Scientist: The target is the thiamine biosynthesis protein ThiS from Desulfosarcina: MVYLDDIAIAWQEGMTVADLLDDVAADYHYAVVKLDGRLVSRPHFASTPVTDGSRIVPLPMIAGG

The starting nanobody, numbered sequentially along its chain, is: QVQLVESGGGLVQAGGSLRLSCAASGSFDSILVMGWYRQAPGKQRDFLAVIISRGRTDYADSVKGRFTISRDNAKNTAYLQMNSLKVEDTAVYYCAALIDRGGWHSYWGQGTQVTVSS

In silico complex, binder last:
Amino acid sequence: MVYLDDIAIAWQEGMTVADLLDDVAADYHYAVVKLDGRLVSRPHFASTPVTDGSRIVPLPMIAGG
Amino acid sequence: QVQLVESGGGLVQAGGSLRLSCAASGSFDSILVMGWYRQAPGKQRDFLAVIISRGRTDYADSVKGRFTISRDNAKNTAYLQMNSLKVEDTAVYYCAALIDRGGWHSYWGQGTQVTVSS
Repeated sequence: MVYLDDIAIAWQEGMTVADLLDDVAADYHYAVVKLDGRLVSRPHFASTPVTDGSRIVPLPMIAGG
Repeated sequence: QVQLVESGGGLVQAGGSLRLSCAASGSFDSILVMGWYRQAPGKQRDFLAVIISRGRTDYADSVKGRFTISRDNAKNTAYLQMNSLKVEDTAVYYCAALIDRGGWHSYWGQGTQVTVSS
């Protein structure tokens, strides 16, 4: 299972961050995700694997903070 | 505010069927994932089924072939059709949703009791 905040979905062998985001939130605009405590930027989404048991959420990129 | 409200639980004989509903209401951009879980007394909450906004579904092996998840995006509602119910399916059934509302946020219903008698 892969954990999207508190909600789990099935993990698939070879799944990347890009694959997961395309599946869950088609036409997304996220620039950065937090994957198991690490920040992964959009240029690396397609090359970053999601492992079984991973936790992932996008980060808001809001100026002012 | 976002709320999930389950309905359709109750008492049913073994071999019978029930259909659970989970309606989401409130202010949000989109519902990314809807799912069903259950918790029997003294046990941890178990995953049952999930449906993603693009329609892909996944099931726990224990319910595959007996339970079917579906959703009506116009009504922001998920359904769990439960067939061939067994006594071991007795549990509180929870609806959950992953919602995009300024980021990803999880919401859980309060649960609905399903009791299967022999």

Colleague: All structures and binding outcomes here are computer predictions, not measurements.

Scientist: Does L32→A, in the binder's CDR1, make it a tighter or a looser binder than the starting design?

Colleague: Looser, the prediction says. Leucine rests against target A25, whereas alanine touches V24 instead. Binder V33 also picks up target V24, but binder I52 loses target I9. A lone methyl group probably fills this spot less well than leucine.

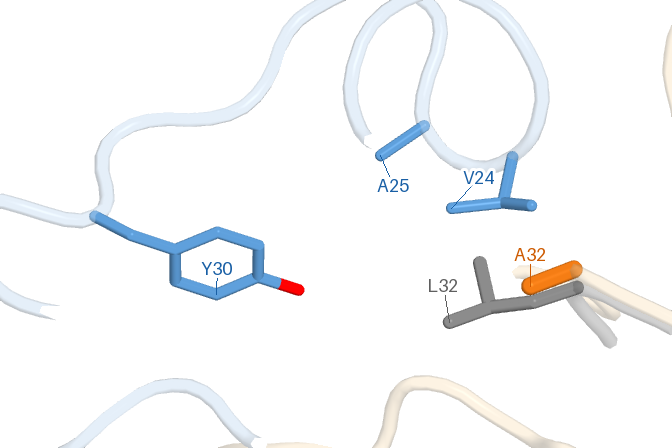
L32→A beside target V24, A25 and Y30, with the old side chain gray, the new one orange and target residues blue. Only one of the repeated predictions is pictured each time, with dashes for its possible hydrogen bonds; the text follows the consensus of the predictions, so the two can differ.

Scientist: Should I52→H, in CDR2, be avoided?

Colleague: Not necessarily; it is predicted to be about neutral. Isoleucine lies against target I9, D23 and V24, and histidine keeps only D23. Binder V33 trades target I7 and I9 for V24, while binder D58 gains a hydrogen bond to target Q12. The changes may roughly cancel, and I52 stays.

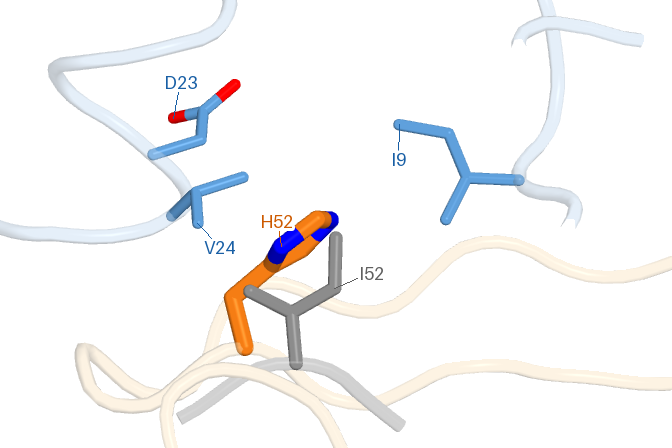
I52→H with target I9, D23 and V24.

Scientist: Does R54→Q, also in CDR2, weaken the binder's hold?

Colleague: No, the modelled hold is much the same. Arginine hydrogen-bonds to the backbone of target D22 and leans on D23. Glutamine keeps only the D23 contact, so that bond seems to contribute little. R54 remains.

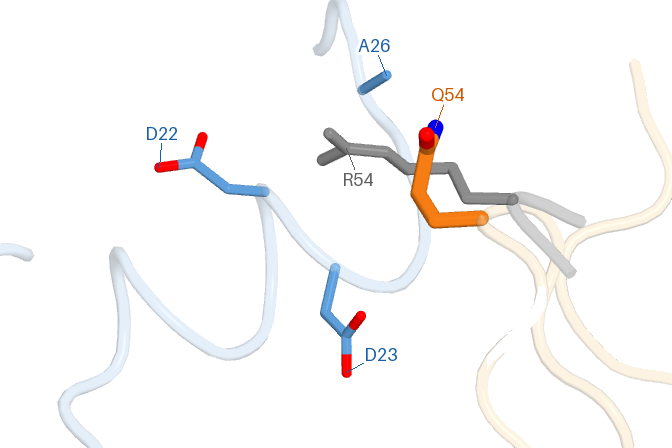
R54→Q with target D22, D23 and A26.

Scientist: Is the R56→K candidate worse at binding than the best design so far?

Colleague: No, they are about equivalent in the prediction. Either side chain at this CDR2 position forms a salt bridge with target D23, so lysine appears to supply the same positive charge without adding anything. The starting design still stands.

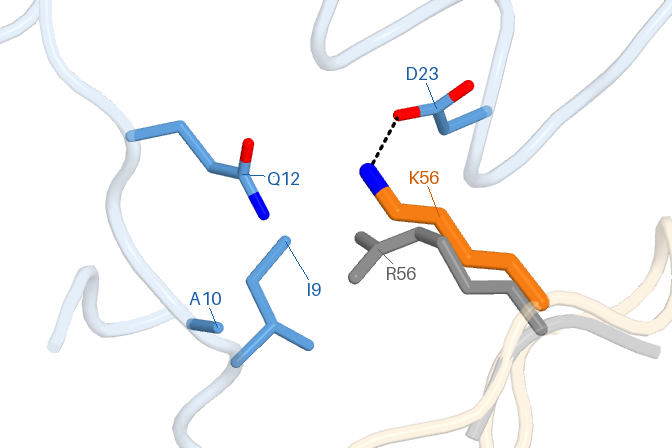
R56→K with target I9, A10, Q12 and D23.

Scientist: If I dropped S106→N, in CDR3, would I miss a better binder?

Colleague: No, predicted binding declines. Serine hydrogen-bonds to target D5 through both its backbone and its side chain, and also to the backbone of D6. Asparagine still touches target D6 and I7 but makes none of those bonds, and the binder's F47 and I52 lose target M1 and I9, respectively. The longer amide probably cannot sit where the hydroxyl does.

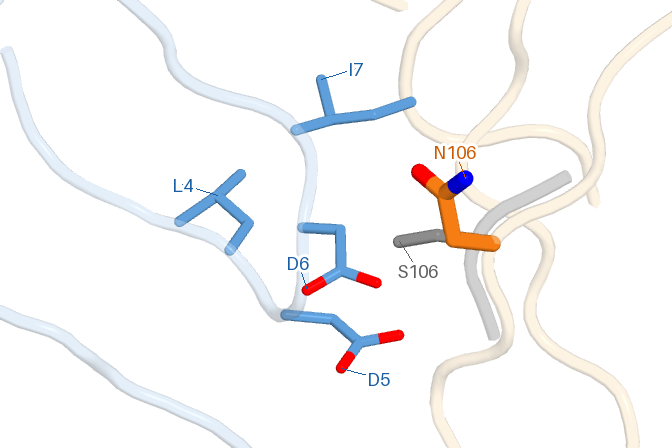
S106→N with target L4, D5, D6 and I7.

Scientist: And S106→F: tighter or looser?

Colleague: Far looser, as computed. The complex has no reliable predicted arrangement, so there are no new contacts to interpret. Phenylalanine lacks the hydroxyl that bonds to target D5 and D6, and its ring may be too large for the space.

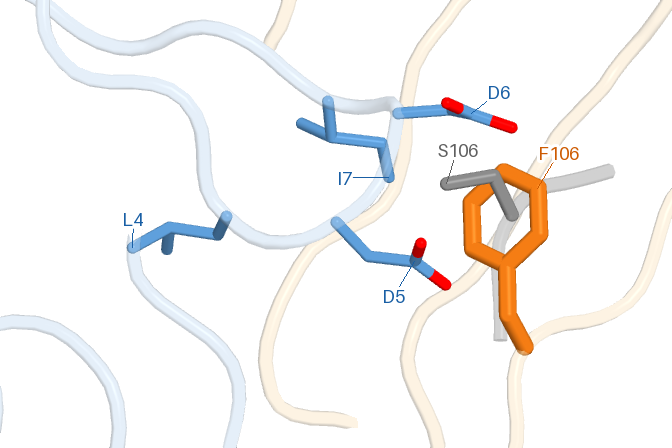
S106→F with target L4, D5, D6 and I7.

Scientist: Back in CDR2, is I52→T a mutation to avoid?

Colleague: No, it boosts predicted binding. Threonine gives up target I9 but stays against D23 and V24, and adds hydrogen bonds to the side chain and backbone of D23. Binder V33 gains target V24 too. Threonine is branched like isoleucine, so it plausibly keeps the fit while offering the aspartate a polar partner; histidine, though polar, made no such bonds. This becomes the best design so far.

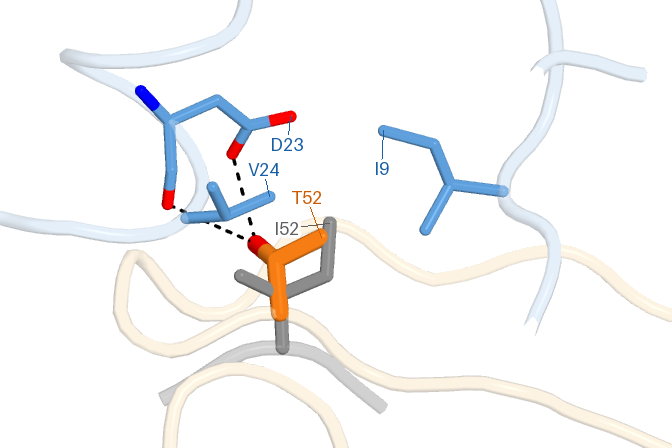
I52→T with target I9, D23 and V24.

Scientist: With T52 in place, does W104→Y in CDR3 reduce the hold?

Colleague: Yes, the predicted hold is greatly reduced. Tryptophan nestles among target L4, L21, V24, Y30, V57 and P58, and hydrogen-bonds to Y30. Tyrosine retains only the packing with Y30 and P58. The smaller, more polar ring apparently leaves much of this hydrophobic pocket unfilled.

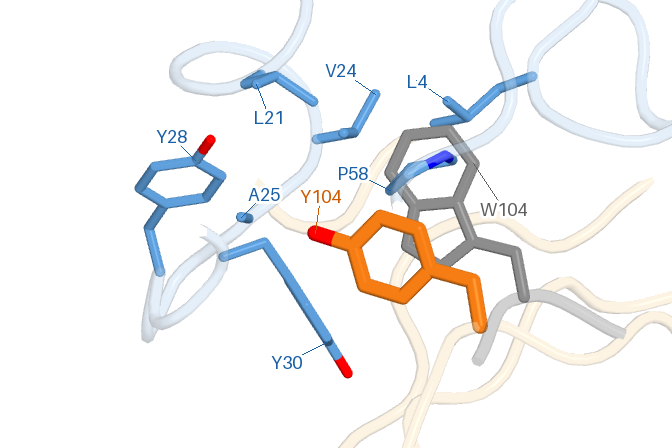
W104→Y with target L4, L21, V24, A25, Y28, Y30 and P58.

Scientist: Does the L32→Y candidate bind worse than the best design so far?

Colleague: Yes, it is predicted to be worse. Both leucine and tyrosine touch target V24 and A25, while contact with target I7 passes from binder L98 to A96. That doesn't clearly explain the decline. With alanine also worse, a medium-sized aliphatic side chain seems to suit this position.

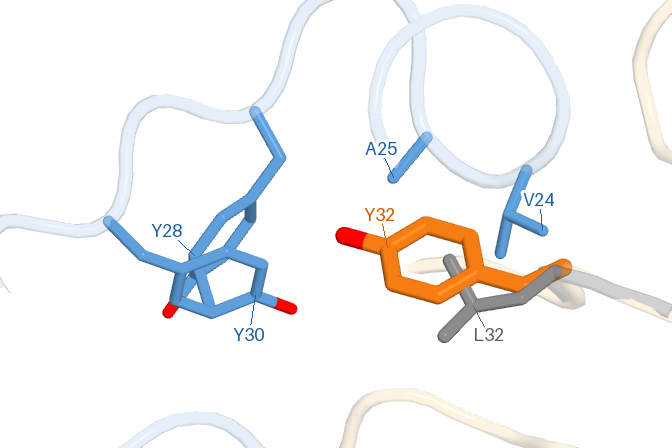
L32→Y with target V24, A25, Y28 and Y30.

Scientist: Suppose I leave out A96→W, at the base of CDR3. Am I passing up a better binder?

Colleague: No, computed binding falls sharply. Alanine only grazes target I7, and with tryptophan the prediction settles on no trustworthy complex. The indole may crowd the target or disturb the binder's own loop, so a light contact need not mean spare room.

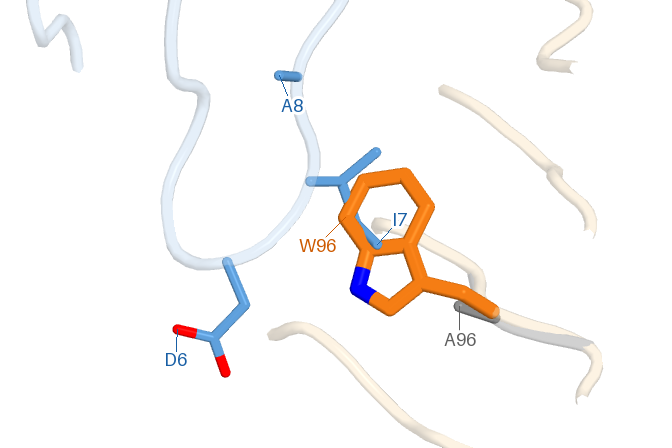
A96→W, laid onto the earlier design's pose, with target D6, I7 and A8.

Scientist: Is S106→N tighter or looser when it is made alongside T52?

Colleague: Looser again in the prediction. Asparagine remains against target D6 but loses serine's hydrogen bonds to D5 and the D6 backbone. Seeing this in both backgrounds strengthens the inference that those bonds matter.

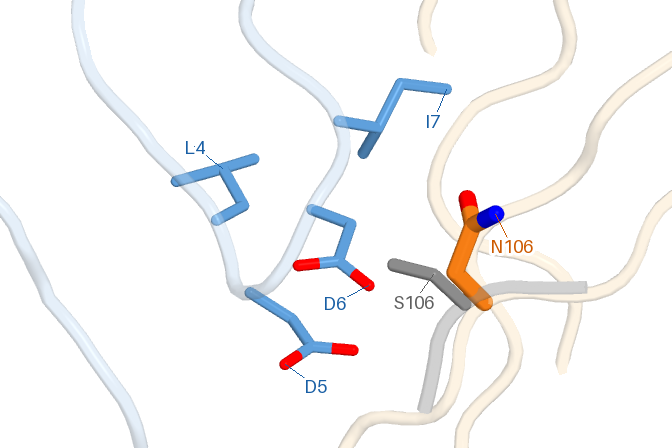
S106→N in the T52 design, with target L4, D5, D6 and I7.

Scientist: Should I steer clear of L98→K, in CDR3?

Colleague: Yes, predicted binding drops. Leucine covers target L4 and I7. Lysine keeps L4, hydrogen-bonds to its backbone and forms a salt bridge with target D6, but lets go of I7. Binder S106 gains a bond to target D6 yet loses those to D5, and binder T52 loses its bond to the target D23 backbone. The new charge pair seems not to repay what it disrupts.

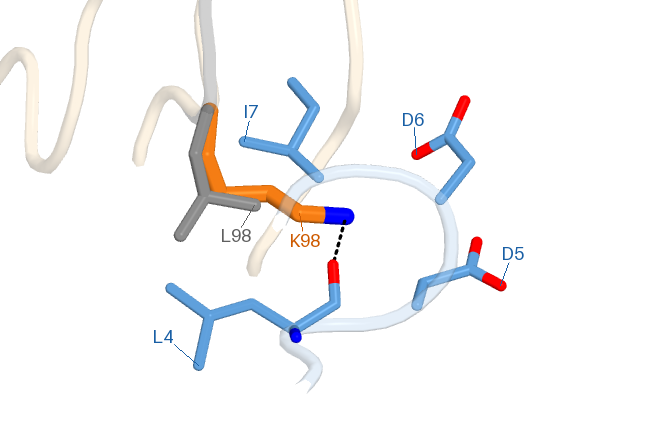
L98→K with target L4, D5, D6 and I7.

Scientist: Does W104→M loosen the binder's grip?

Colleague: Yes, the modelled grip is much weaker. Methionine touches target L4 and Y30, and its backbone hydrogen-bonds to Y30, but target L21, V24, V57 and P58 are lost. Binder D100 also loses its bond to target Y30. Together with tyrosine, this suggests that neither hydrophobicity nor an aromatic ring is enough: the pocket favors the broad indole.

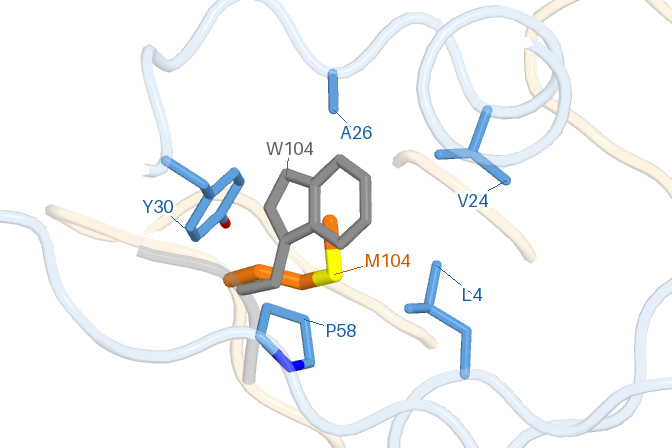
W104→M, with the old binder laid onto the new pose, beside target L4, V24, A26, Y30 and P58.

Scientist: Is the S106→Y candidate a worse binder than the best design so far?

Colleague: Yes, far worse by prediction. Tyrosine lies against target D6 and I7 without any of serine's hydrogen bonds, and binder T52 loses its bond to the target D23 backbone. A hydroxyl at the far end of a ring is presumably too distant to stand in for serine's.

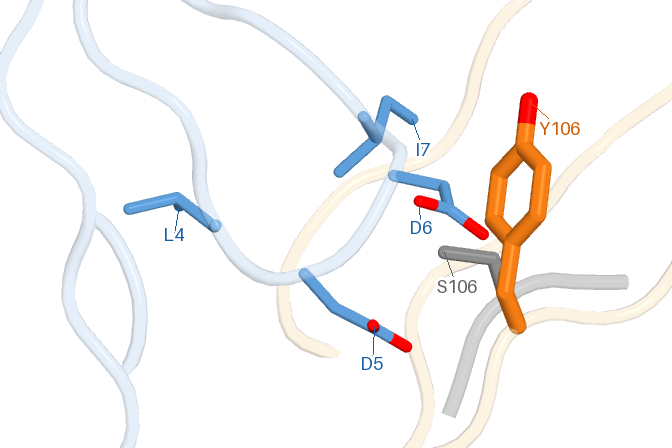
S106→Y with target L4, D5, D6 and I7.

Scientist: Would skipping D100→P, in CDR3, mean missing a better binder?

Colleague: Yes, keep it; it is predicted to bind better. Aspartate's hydrogen bond to target Y30 gives way to proline resting against target Y28. That tyrosine also gains a hydrogen bond from binder S30 and a contact with binder L32. This seems to outweigh binder T52 losing its bond to the target D23 backbone. Proline pairs well with aromatic rings and may also stiffen the loop. The design with T52 and P100 is now the best design so far.

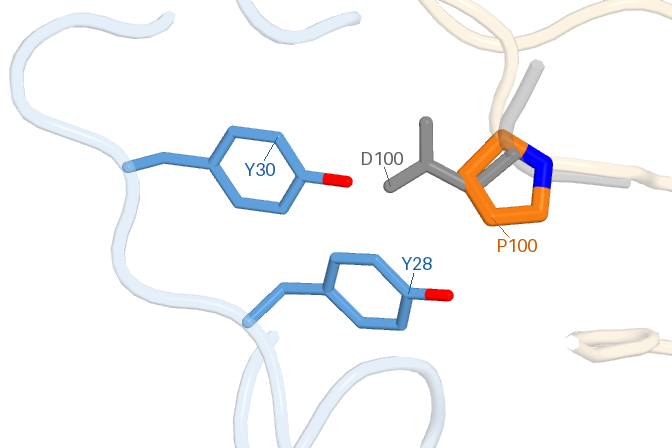
D100→P with target Y28 and Y30.

Scientist: On that design, does S106→T give a tighter or a looser binder?

Colleague: Tighter, according to the prediction, so it is kept. Threonine preserves serine's hydrogen bonds to target D5 and the D6 backbone. It no longer touches target I7, and neither does binder A96, but binder Y37 and L98 now do. Unlike the larger replacements, it keeps a hydroxyl close to the main chain, and its methyl may help settle the surrounding packing.

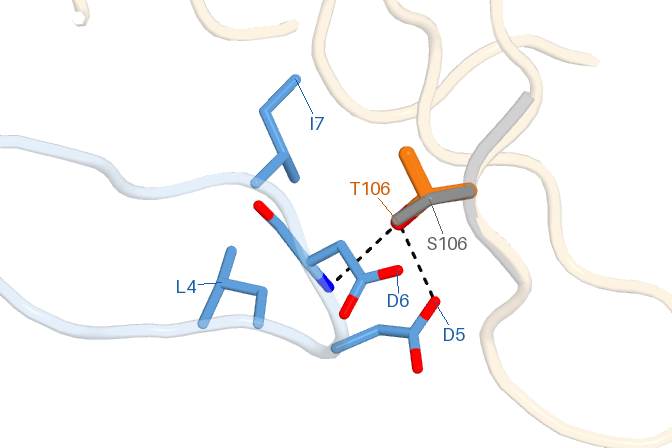
S106→T with target L4, D5, D6 and I7.

Scientist: Which design is best overall?

Colleague: The one carrying I52→T, D100→P and S106→T, which is predicted to bind far better than the start, with a confidently modelled interface: QVQLVESGGGLVQAGGSLRLSCAASGSFDSILVMGWYRQAPGKQRDFLAVITSRGRTDYADSVKGRFTISRDNAKNTAYLQMNSLKVEDTAVYYCAALIPRGGWHTYWGQGTQVTVSS

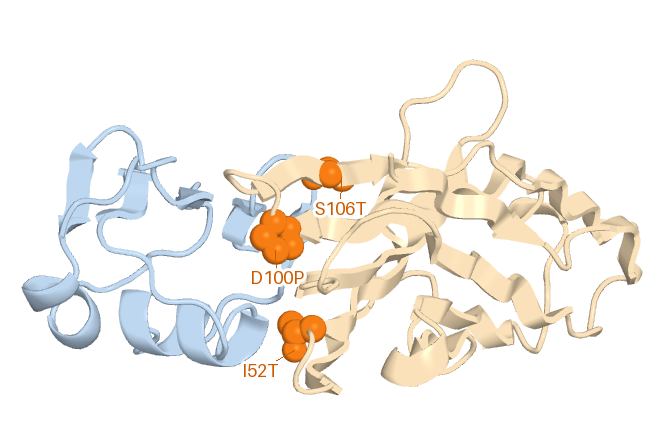
The whole final complex, with the target pale blue, the binder pale orange and side chains that differ from the start as orange spheres.

Scientist: So what does this target want from a binder?

Colleague: The predictions favor tryptophan at binder 104, filling the hydrophobic pocket around target L4, L21, V24, Y30, V57 and P58. They also favor a small hydroxyl side chain at binder 106, preferably threonine, bonding to target D5 and D6. Threonine at binder 52 suits target D23, and proline at binder 100 suits target Y28. Leucine is preferred at binder 32, against target V24, A25 and Y28, and at binder 98, over target L4 and I7. The binder's arginines near target D22 and D23 are more forgiving, tolerating glutamine at 54 or lysine at 56.

In the binder, the predictions argue against a smaller side chain at 104, an amide or aromatic ring at 106, tryptophan's bulk at 96, alanine or tyrosine at 32, and lysine at 98, even though it makes a salt bridge.